Engineer: The target is a bacteriocin immunity protein from Lactobacillales: MYFLKDTKKKEAIREISLLVNYLESRDDKSSGLLDIIDVLKQVYKNLEDAKNPEALLNKLINYIRSVAMQYKIHFPSKEEKLIIDLEVLGQRAGLNGRYMADFSDKSQFYSLLENIPRHN

The starting binder is a nanobody, numbered sequentially along its chain: EVQLVESGGGLVQAGGSLGLSCSASGLTFELYRMGWYRQAPGKQREFVARINLVDTTKYADTVKGRFTISRDNAKNTVYLQMNSLKPEDTAVYYCSSENITGERYWGQGTLVTVSS

Folding the sequences together gives this model.
Amino acid sequence: MYFLKDTKKKEAIREISLLVNYLESRDDKSSGLLDIIDVLKQVYKNLEDAKNPEALLNKLINYIRSVAMQYKIHFPSKEEKLIIDLEVLGQRAGLNGRYMADFSDKSQFYSLLENIPRHN
Amino acid sequence: EVQLVESGGGLVQAGGSLGLSCSASGLTFELYRMGWYRQAPGKQREFVARINLVDTTKYADTVKGRFTISRDNAKNTVYLQMNSLKPEDTAVYYCSSENITGERYWGQGTLVTVSS
């Protein structure tokens, strides 16, 4: 089992924080974009103590790409660079394998004790 | 331990200018949205300005065009440039910080007095 090094965790936390701020700065936000923002914040909370932070990042990127496709969300180059950087940090998690029927399932980022924010 | 320390307050004549700064320690400054609030005697604390991690700014309507917020991540410092000051700008000005999950901190404030 591989763990993301502390330096790469800090890089991911910074990039997630920047991405959230870019997305929140948009004037018009679909429910899909609001869900992406919620999931980014949830991963931010969970990443430091994650058992497998690379797998968590891989799930995050799969979620972002799936929801963006569904809602036709475009990412300008500054945002796309952040997403790609996070994708690179998470791709090594493929060693653990993951089976998801729906990459756009928001609940996969929340514990049973947490409330999942709604935007519809 | 997080500390936010405001400076630059003082007495200034109406129509004048004053620059405030707020130095932060004990946090990863670049991950925090920074802001300024103010409280006049007997009034509720009110929003003045904020700047997020990607330099997007927002201002209260009462200060738009007169006040400018900026940040310097290398110095862990946020600034408030106040121009065309009015007596109604008299207040204690507070620095605030907030990360993307809502974790928030406050400074102890710096007094700005605008005389007519």

Analyst: Every structure and every effect on binding here is computed, not measured.

Engineer: Binder Leu31 rests against target Arg14, and binder Leu53 against target Ser17 and Asn21. What do Leu31Ile and Leu53Phe together do to binding?

Analyst: They weaken predicted binding, so the starting design remains the parent. The mutant has no reliably modelled position on the target, so contacts cannot explain the loss or assign it to either substitution.

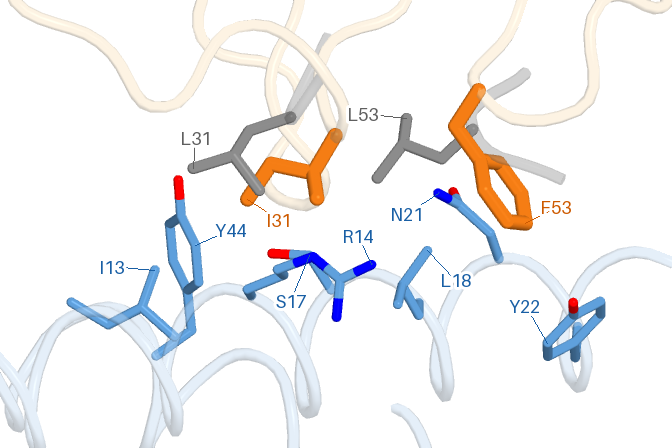
Leu31Ile and Leu53Phe near target Arg14, Ser17 and Asn21, with old side chains gray, new ones orange and target residues blue. The close-ups each come from a single predicted structure, whose polar contacts are dashed; the text follows the consensus of the predictions, so the two can differ.

Engineer: Thr101, in the binder's CDR3 loop, touches target Tyr44 and Lys45. Could Thr101Met cost the binder some grip?

Analyst: No, the predicted grip stays about as before, and the parent is kept. Methionine also reaches target Lys41, but binder Ile100 loses that contact, so the changes may cancel.

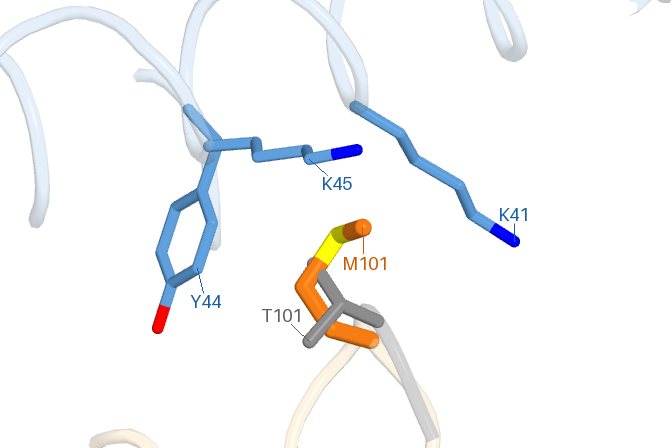
Thr101Met beside target Lys41, Tyr44 and Lys45.

Engineer: Binder Thr56, in CDR2, lies against target Ser25 and hydrogen-bonds to it. Explain what Thr56Ile does when paired with Thr101Ile.

Analyst: The pair enhances predicted binding, and this mutant becomes the parent. Ile56 gives up the hydrogen bond and only grazes Ser25, while Ile101 touches target Lys41 as well as Tyr44 and Lys45. Isoleucine plausibly suits the aromatic ring and the lysines' hydrocarbon stems, but neither substitution can take the credit alone.

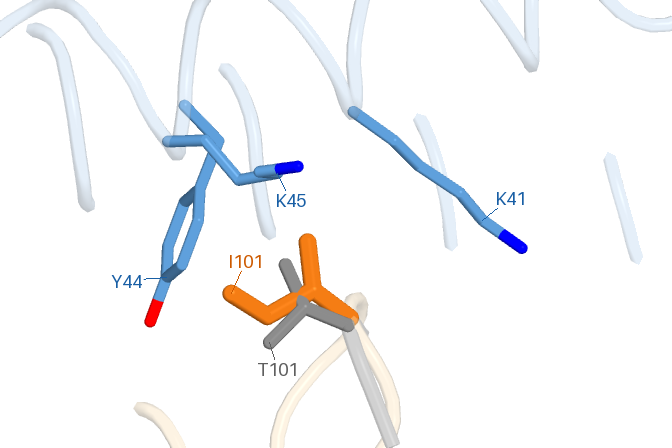
Thr101Ile beside target Lys41, Tyr44 and Lys45.

Engineer: Binder Arg33, in CDR1, has no lasting contact with the target. Is Arg33Ile predicted to strengthen or weaken binding?

Analyst: Neither; predicted binding stays about the same, and the parent keeps arginine. Isoleucine merely brushes target Asn21, so there seems little to gain or lose.

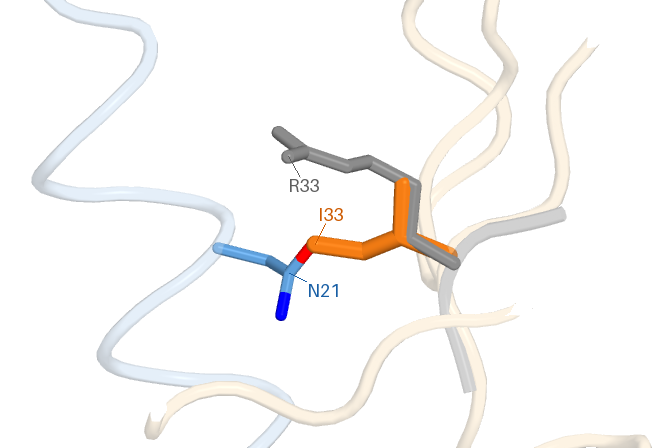
Arg33Ile near target Asn21.

Engineer: Binder Ile100 sits against target Ser17, Val20, Lys41 and Tyr44. Is the Ile100Asn mutant a poorer binder than the parent?

Analyst: Yes, it is predicted to be poorer and is dropped. Asparagine hydrogen-bonds to target Ser17 and Asn21 but leaves Val20 and Lys41. Binder Asn52 and Leu53 lose hydrogen bonds to Asn21, and binder Ile101 loses Lys41, although binder Arg33 gains a salt bridge to target Glu24. The new polar contacts apparently cannot replace a hydrophobic side chain here.

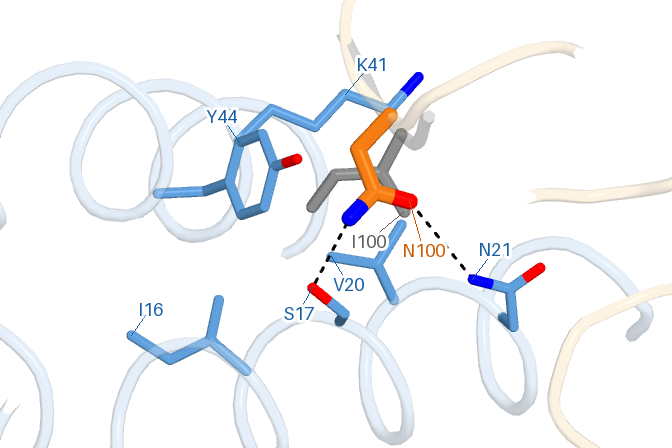
Ile100Asn among target Ser17, Val20, Asn21, Lys41 and Tyr44.

Engineer: Binder Glu30, in CDR1, forms a salt bridge with target Arg14. I need a binder at least as good as the parent. Does Glu30Asp clear that bar?

Analyst: Yes, it is predicted to surpass it, and Asp30 is carried forward. The salt bridge persists, so the contacts do not explain the gain. Aspartate is one methylene shorter and may hold the charge in place with less flexibility to lose.

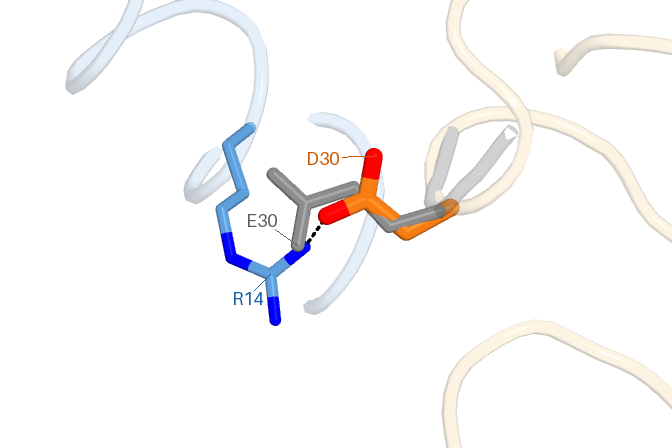
Glu30Asp beside target Arg14.

Engineer: Binder Asp30 now holds that bridge, while binder Leu53 touches target Ser17, Leu18 and Asn21, with a backbone hydrogen bond to Asn21. What do Asp30Val and Leu53Tyr do to binding?

Analyst: They greatly weaken predicted binding, and the parent stands. No dependable bound arrangement emerges, leaving no contacts to interpret. Valine cannot form a salt bridge and tyrosine adds bulk, so either could contribute.

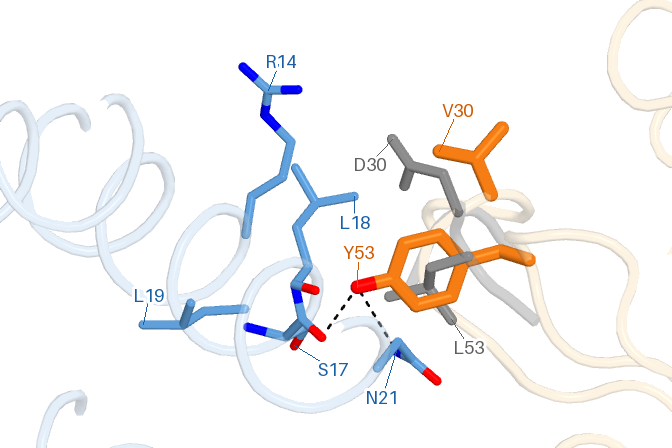
Asp30Val and Leu53Tyr near target Arg14, Ser17, Leu18 and Asn21.

Engineer: Binder Val54, in CDR2, nestles against target Leu18, Asn21 and Tyr22. Could Val54Ala cost some grip?

Analyst: Yes, the predicted grip loosens sharply, so valine stays. Alanine retains only Tyr22. Binder Asn52 loses its hydrogen bond to target Ser25, and binder Leu53 loses both Leu18 and its backbone bond to Asn21. Valine's branches probably fill space that helps seat the whole loop.

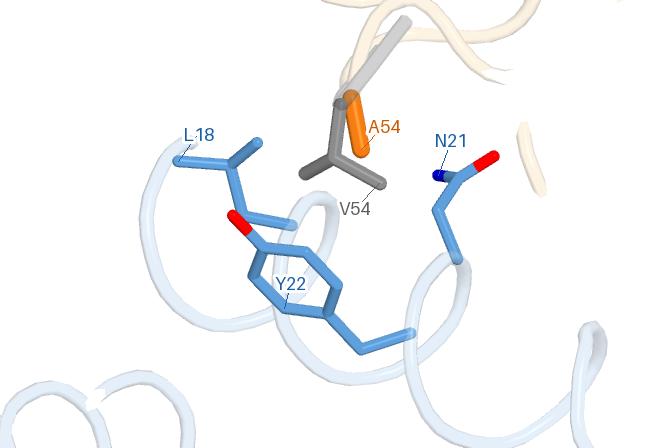
Val54Ala beside target Leu18, Asn21 and Tyr22.

Engineer: Back to binder Leu53, against target Ser17, Leu18 and Asn21. Explain what Leu53Tyr does by itself.

Analyst: It severely impairs computed binding and is discarded. Tyrosine still touches Leu18 and Asn21 but loses Ser17 and the backbone hydrogen bond. Binder Asn52 loses a hydrogen bond to Asn21, and binder Val54 comes away from Leu18 and Asn21. The ring seems too bulky for its neighbours to settle.

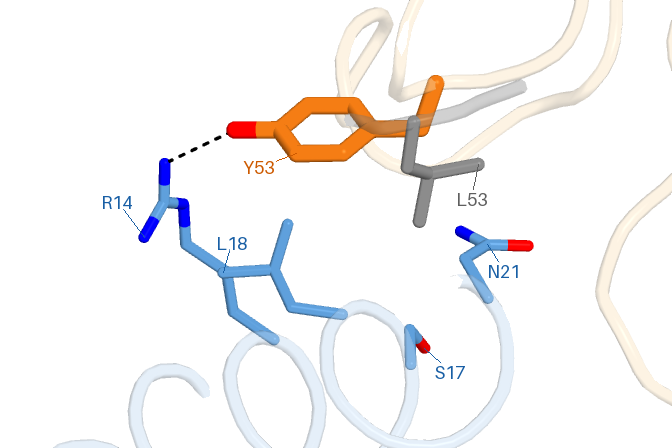
Leu53Tyr near target Arg14, Ser17, Leu18 and Asn21.

Engineer: Is Leu53Gly, which removes that same leucine side chain, predicted to strengthen or weaken binding?

Analyst: It is predicted to strengthen it, and the mutant becomes the parent. Glycine only skims target Leu18 and Asn21, and binder Asn52 loses a hydrogen bond to Asn21, so contacts do not account for the gain. Less crowding or a freer backbone might help, which would fit the poorer results of the mutants carrying aromatic rings here.

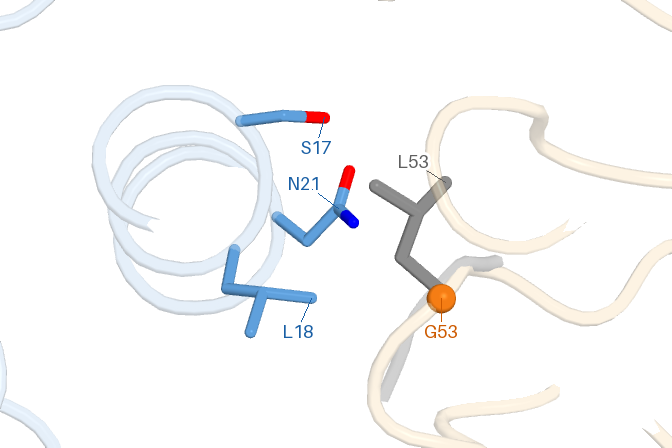
Leu53Gly near target Ser17, Leu18 and Asn21.

Engineer: Binder Asn52 still lies against target Asn21, hydrogen-bonding to that residue's backbone and to target Ser25. Is the Asn52Gly mutant a poorer binder than the parent?

Analyst: Yes, far poorer by prediction, so Asn52 stays. Glycine makes no stable contact, and a salt bridge from binder Arg33 to target Glu24 does not compensate. The asparagine's amide likely fastens CDR2 to the target helix.

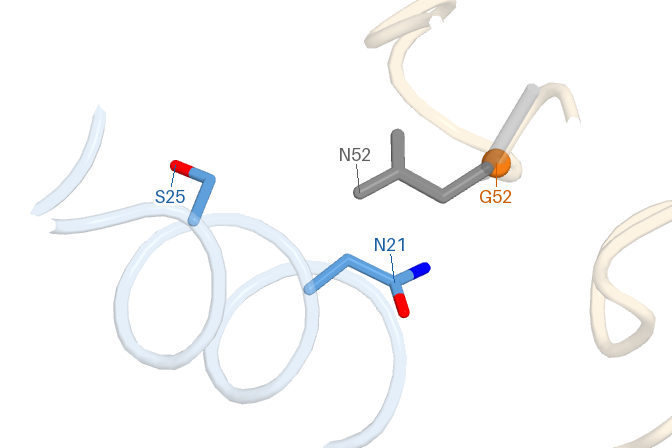
Asn52Gly near target Asn21 and Ser25.

Engineer: Binder Asp30 pairs with target Arg14, and binder Asn99, in CDR3, hardly reaches target Tyr44. I need at least the parent's binding. Does Asp30Ser with Asn99Asp clear that bar?

Analyst: No, it is predicted to fall short, and neither substitution is kept. Asp99 leans on Tyr44 and hydrogen-bonds to it, but Ser30 has no consistent contact. Losing the salt bridge probably outweighs the new bond, though the two effects are not separated.

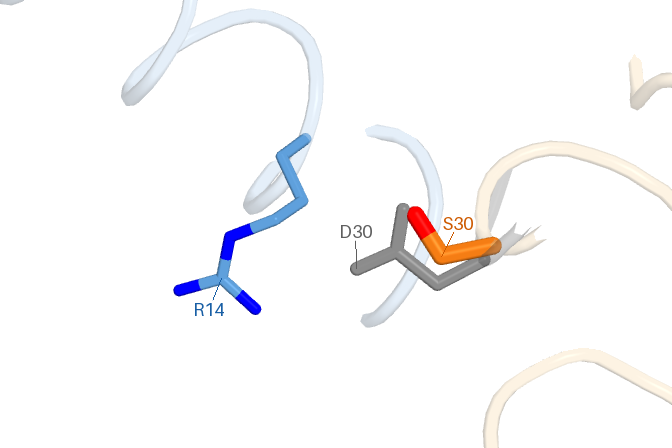
Asp30Ser near target Arg14.

Engineer: Binder Ile101 contacts target Lys41, Tyr44 and Lys45. What does Ile101Val do to binding?

Analyst: Nothing notable; predicted binding holds steady, and the parent keeps isoleucine. Valine reaches the same residues, suggesting that a smaller branched side chain covers this patch adequately.

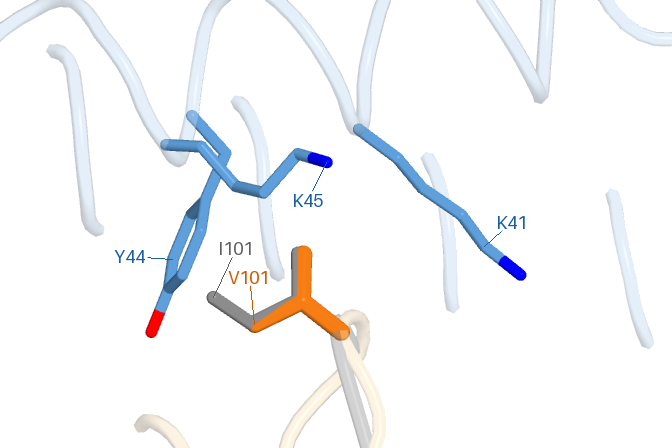
Ile101Val beside target Lys41, Tyr44 and Lys45.

Engineer: Binder Leu31, in CDR1, now rests on target Ile13 and Arg14. Could Leu31Lys, together with Ile101Val, cost some grip?

Analyst: Yes, the modelled grip loosens greatly, and the parent is unchanged. Lys31 keeps Arg14 but loses Ile13, and Val101 loses target Lys41, while binder Arg33 bridges to target Glu24. Since Ile101Val alone is neutral, lysine is the likelier cause, perhaps because it gives up hydrophobic contact and puts positive charge near an arginine.

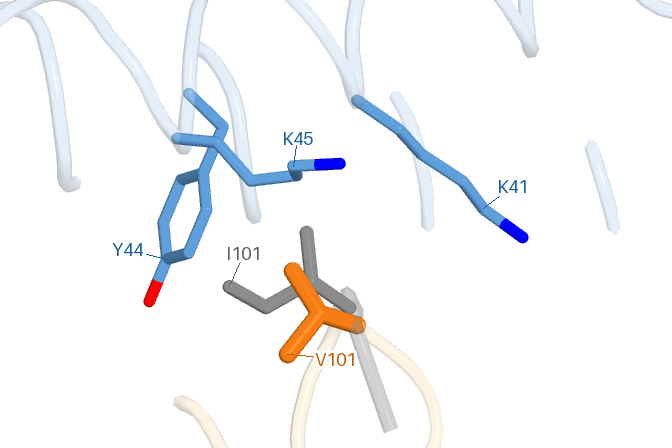
Ile101Val in the double mutant, with target Lys41, Tyr44 and Lys45.

Engineer: Binder Asn52 hydrogen-bonds to target Asn21 and Ser25, and binder Ile56 now sits against Ser25. Explain what Asn52Ala with Ile56Gly does to binding.

Analyst: The pair strongly impairs predicted binding and is set aside. Neither new residue holds a contact. Binder Arg33 pairs with target Glu24 and binder Asn99 hydrogen-bonds to target Tyr44, without rescuing the mutant. Given Asn52Gly, losing the amide could be enough, so the share due to Ile56Gly is unknown.

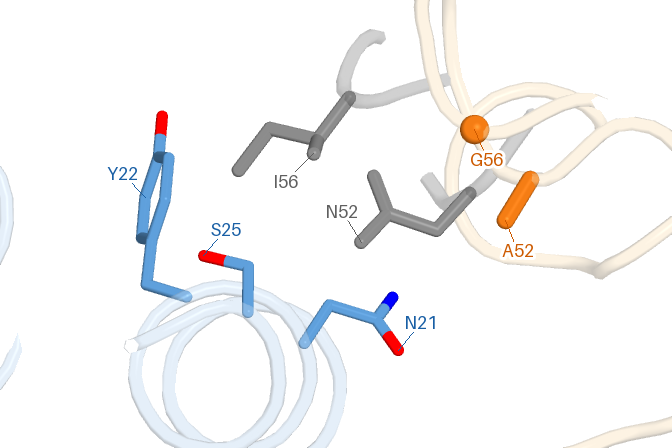
Asn52Ala and Ile56Gly near target Asn21, Tyr22 and Ser25.

Engineer: Leu31Gly removes the binder side chain that touches target Ile13 and Arg14. Is it predicted to strengthen or weaken binding?

Analyst: It is predicted to weaken it, so leucine stays. Glycine has only glancing contact with target Ser17 and Asn21. Binder Thr28 picks up Arg14 and binder Asn99 settles against target Tyr44, but these apparently cannot replace leucine's hydrophobic cover.

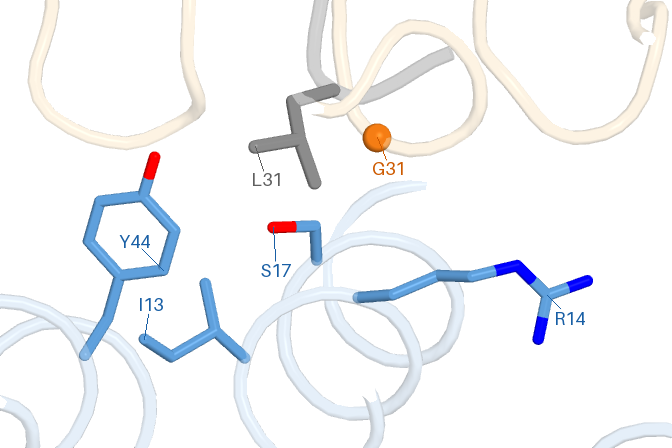
Leu31Gly near target Ile13, Arg14, Ser17 and Tyr44.

Engineer: Which design is best overall?

Analyst: The one carrying Glu30Asp, Leu53Gly, Thr56Ile and Thr101Ile. It is predicted to bind far better than the starting nanobody, with a confidently modelled interface: EVQLVESGGGLVQAGGSLGLSCSASGLTFDLYRMGWYRQAPGKQREFVARINGVDITKYADTVKGRFTISRDNAKNTVYLQMNSLKPEDTAVYYCSSENIIGERYWGQGTLVTVSS

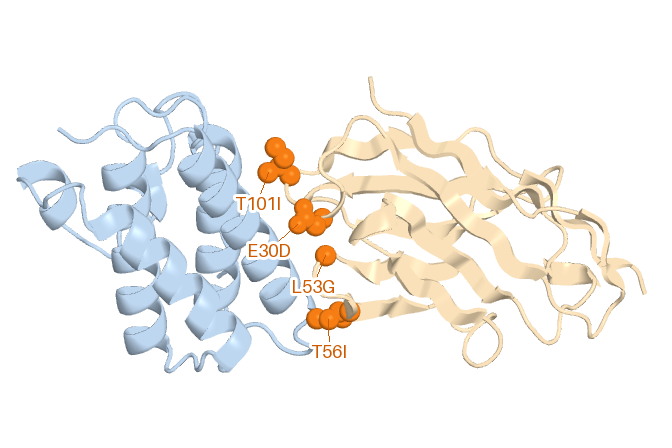
The whole final complex, with the target pale blue, the binder pale orange and side chains that differ from the start as orange spheres.

Engineer: What does this target want from a binder?

Analyst: The predictions favor compact hydrophobic side chains against its helices, held by well-placed polar anchors. In the binder's CDR1, that means an acid at position 30, preferably aspartate, facing target Arg14, and leucine at 31 over target Ile13 and Arg14.

In CDR2, they favor Asn52 hydrogen-bonding to target Asn21 and Ser25, glycine at 53, and Val54 against target Leu18, Asn21 and Tyr22. Binder Ile56 fits beside Ser25, though its own contribution is unresolved. In CDR3, they favor Ile100 spanning target Ser17, Val20, Lys41 and Tyr44, and either isoleucine or valine at 101 against target Lys41, Tyr44 and Lys45.

On the binder, they argue against aromatic bulk at 53, trimming the side chains at 31, 52 or 54, and polar asparagine at 100, and probably against lysine at 31 or losing the acid at 30. An extra polar contact is no assurance of better predicted binding: the salt bridge from binder Arg33 to target Glu24 appears only in mutants that fare worse.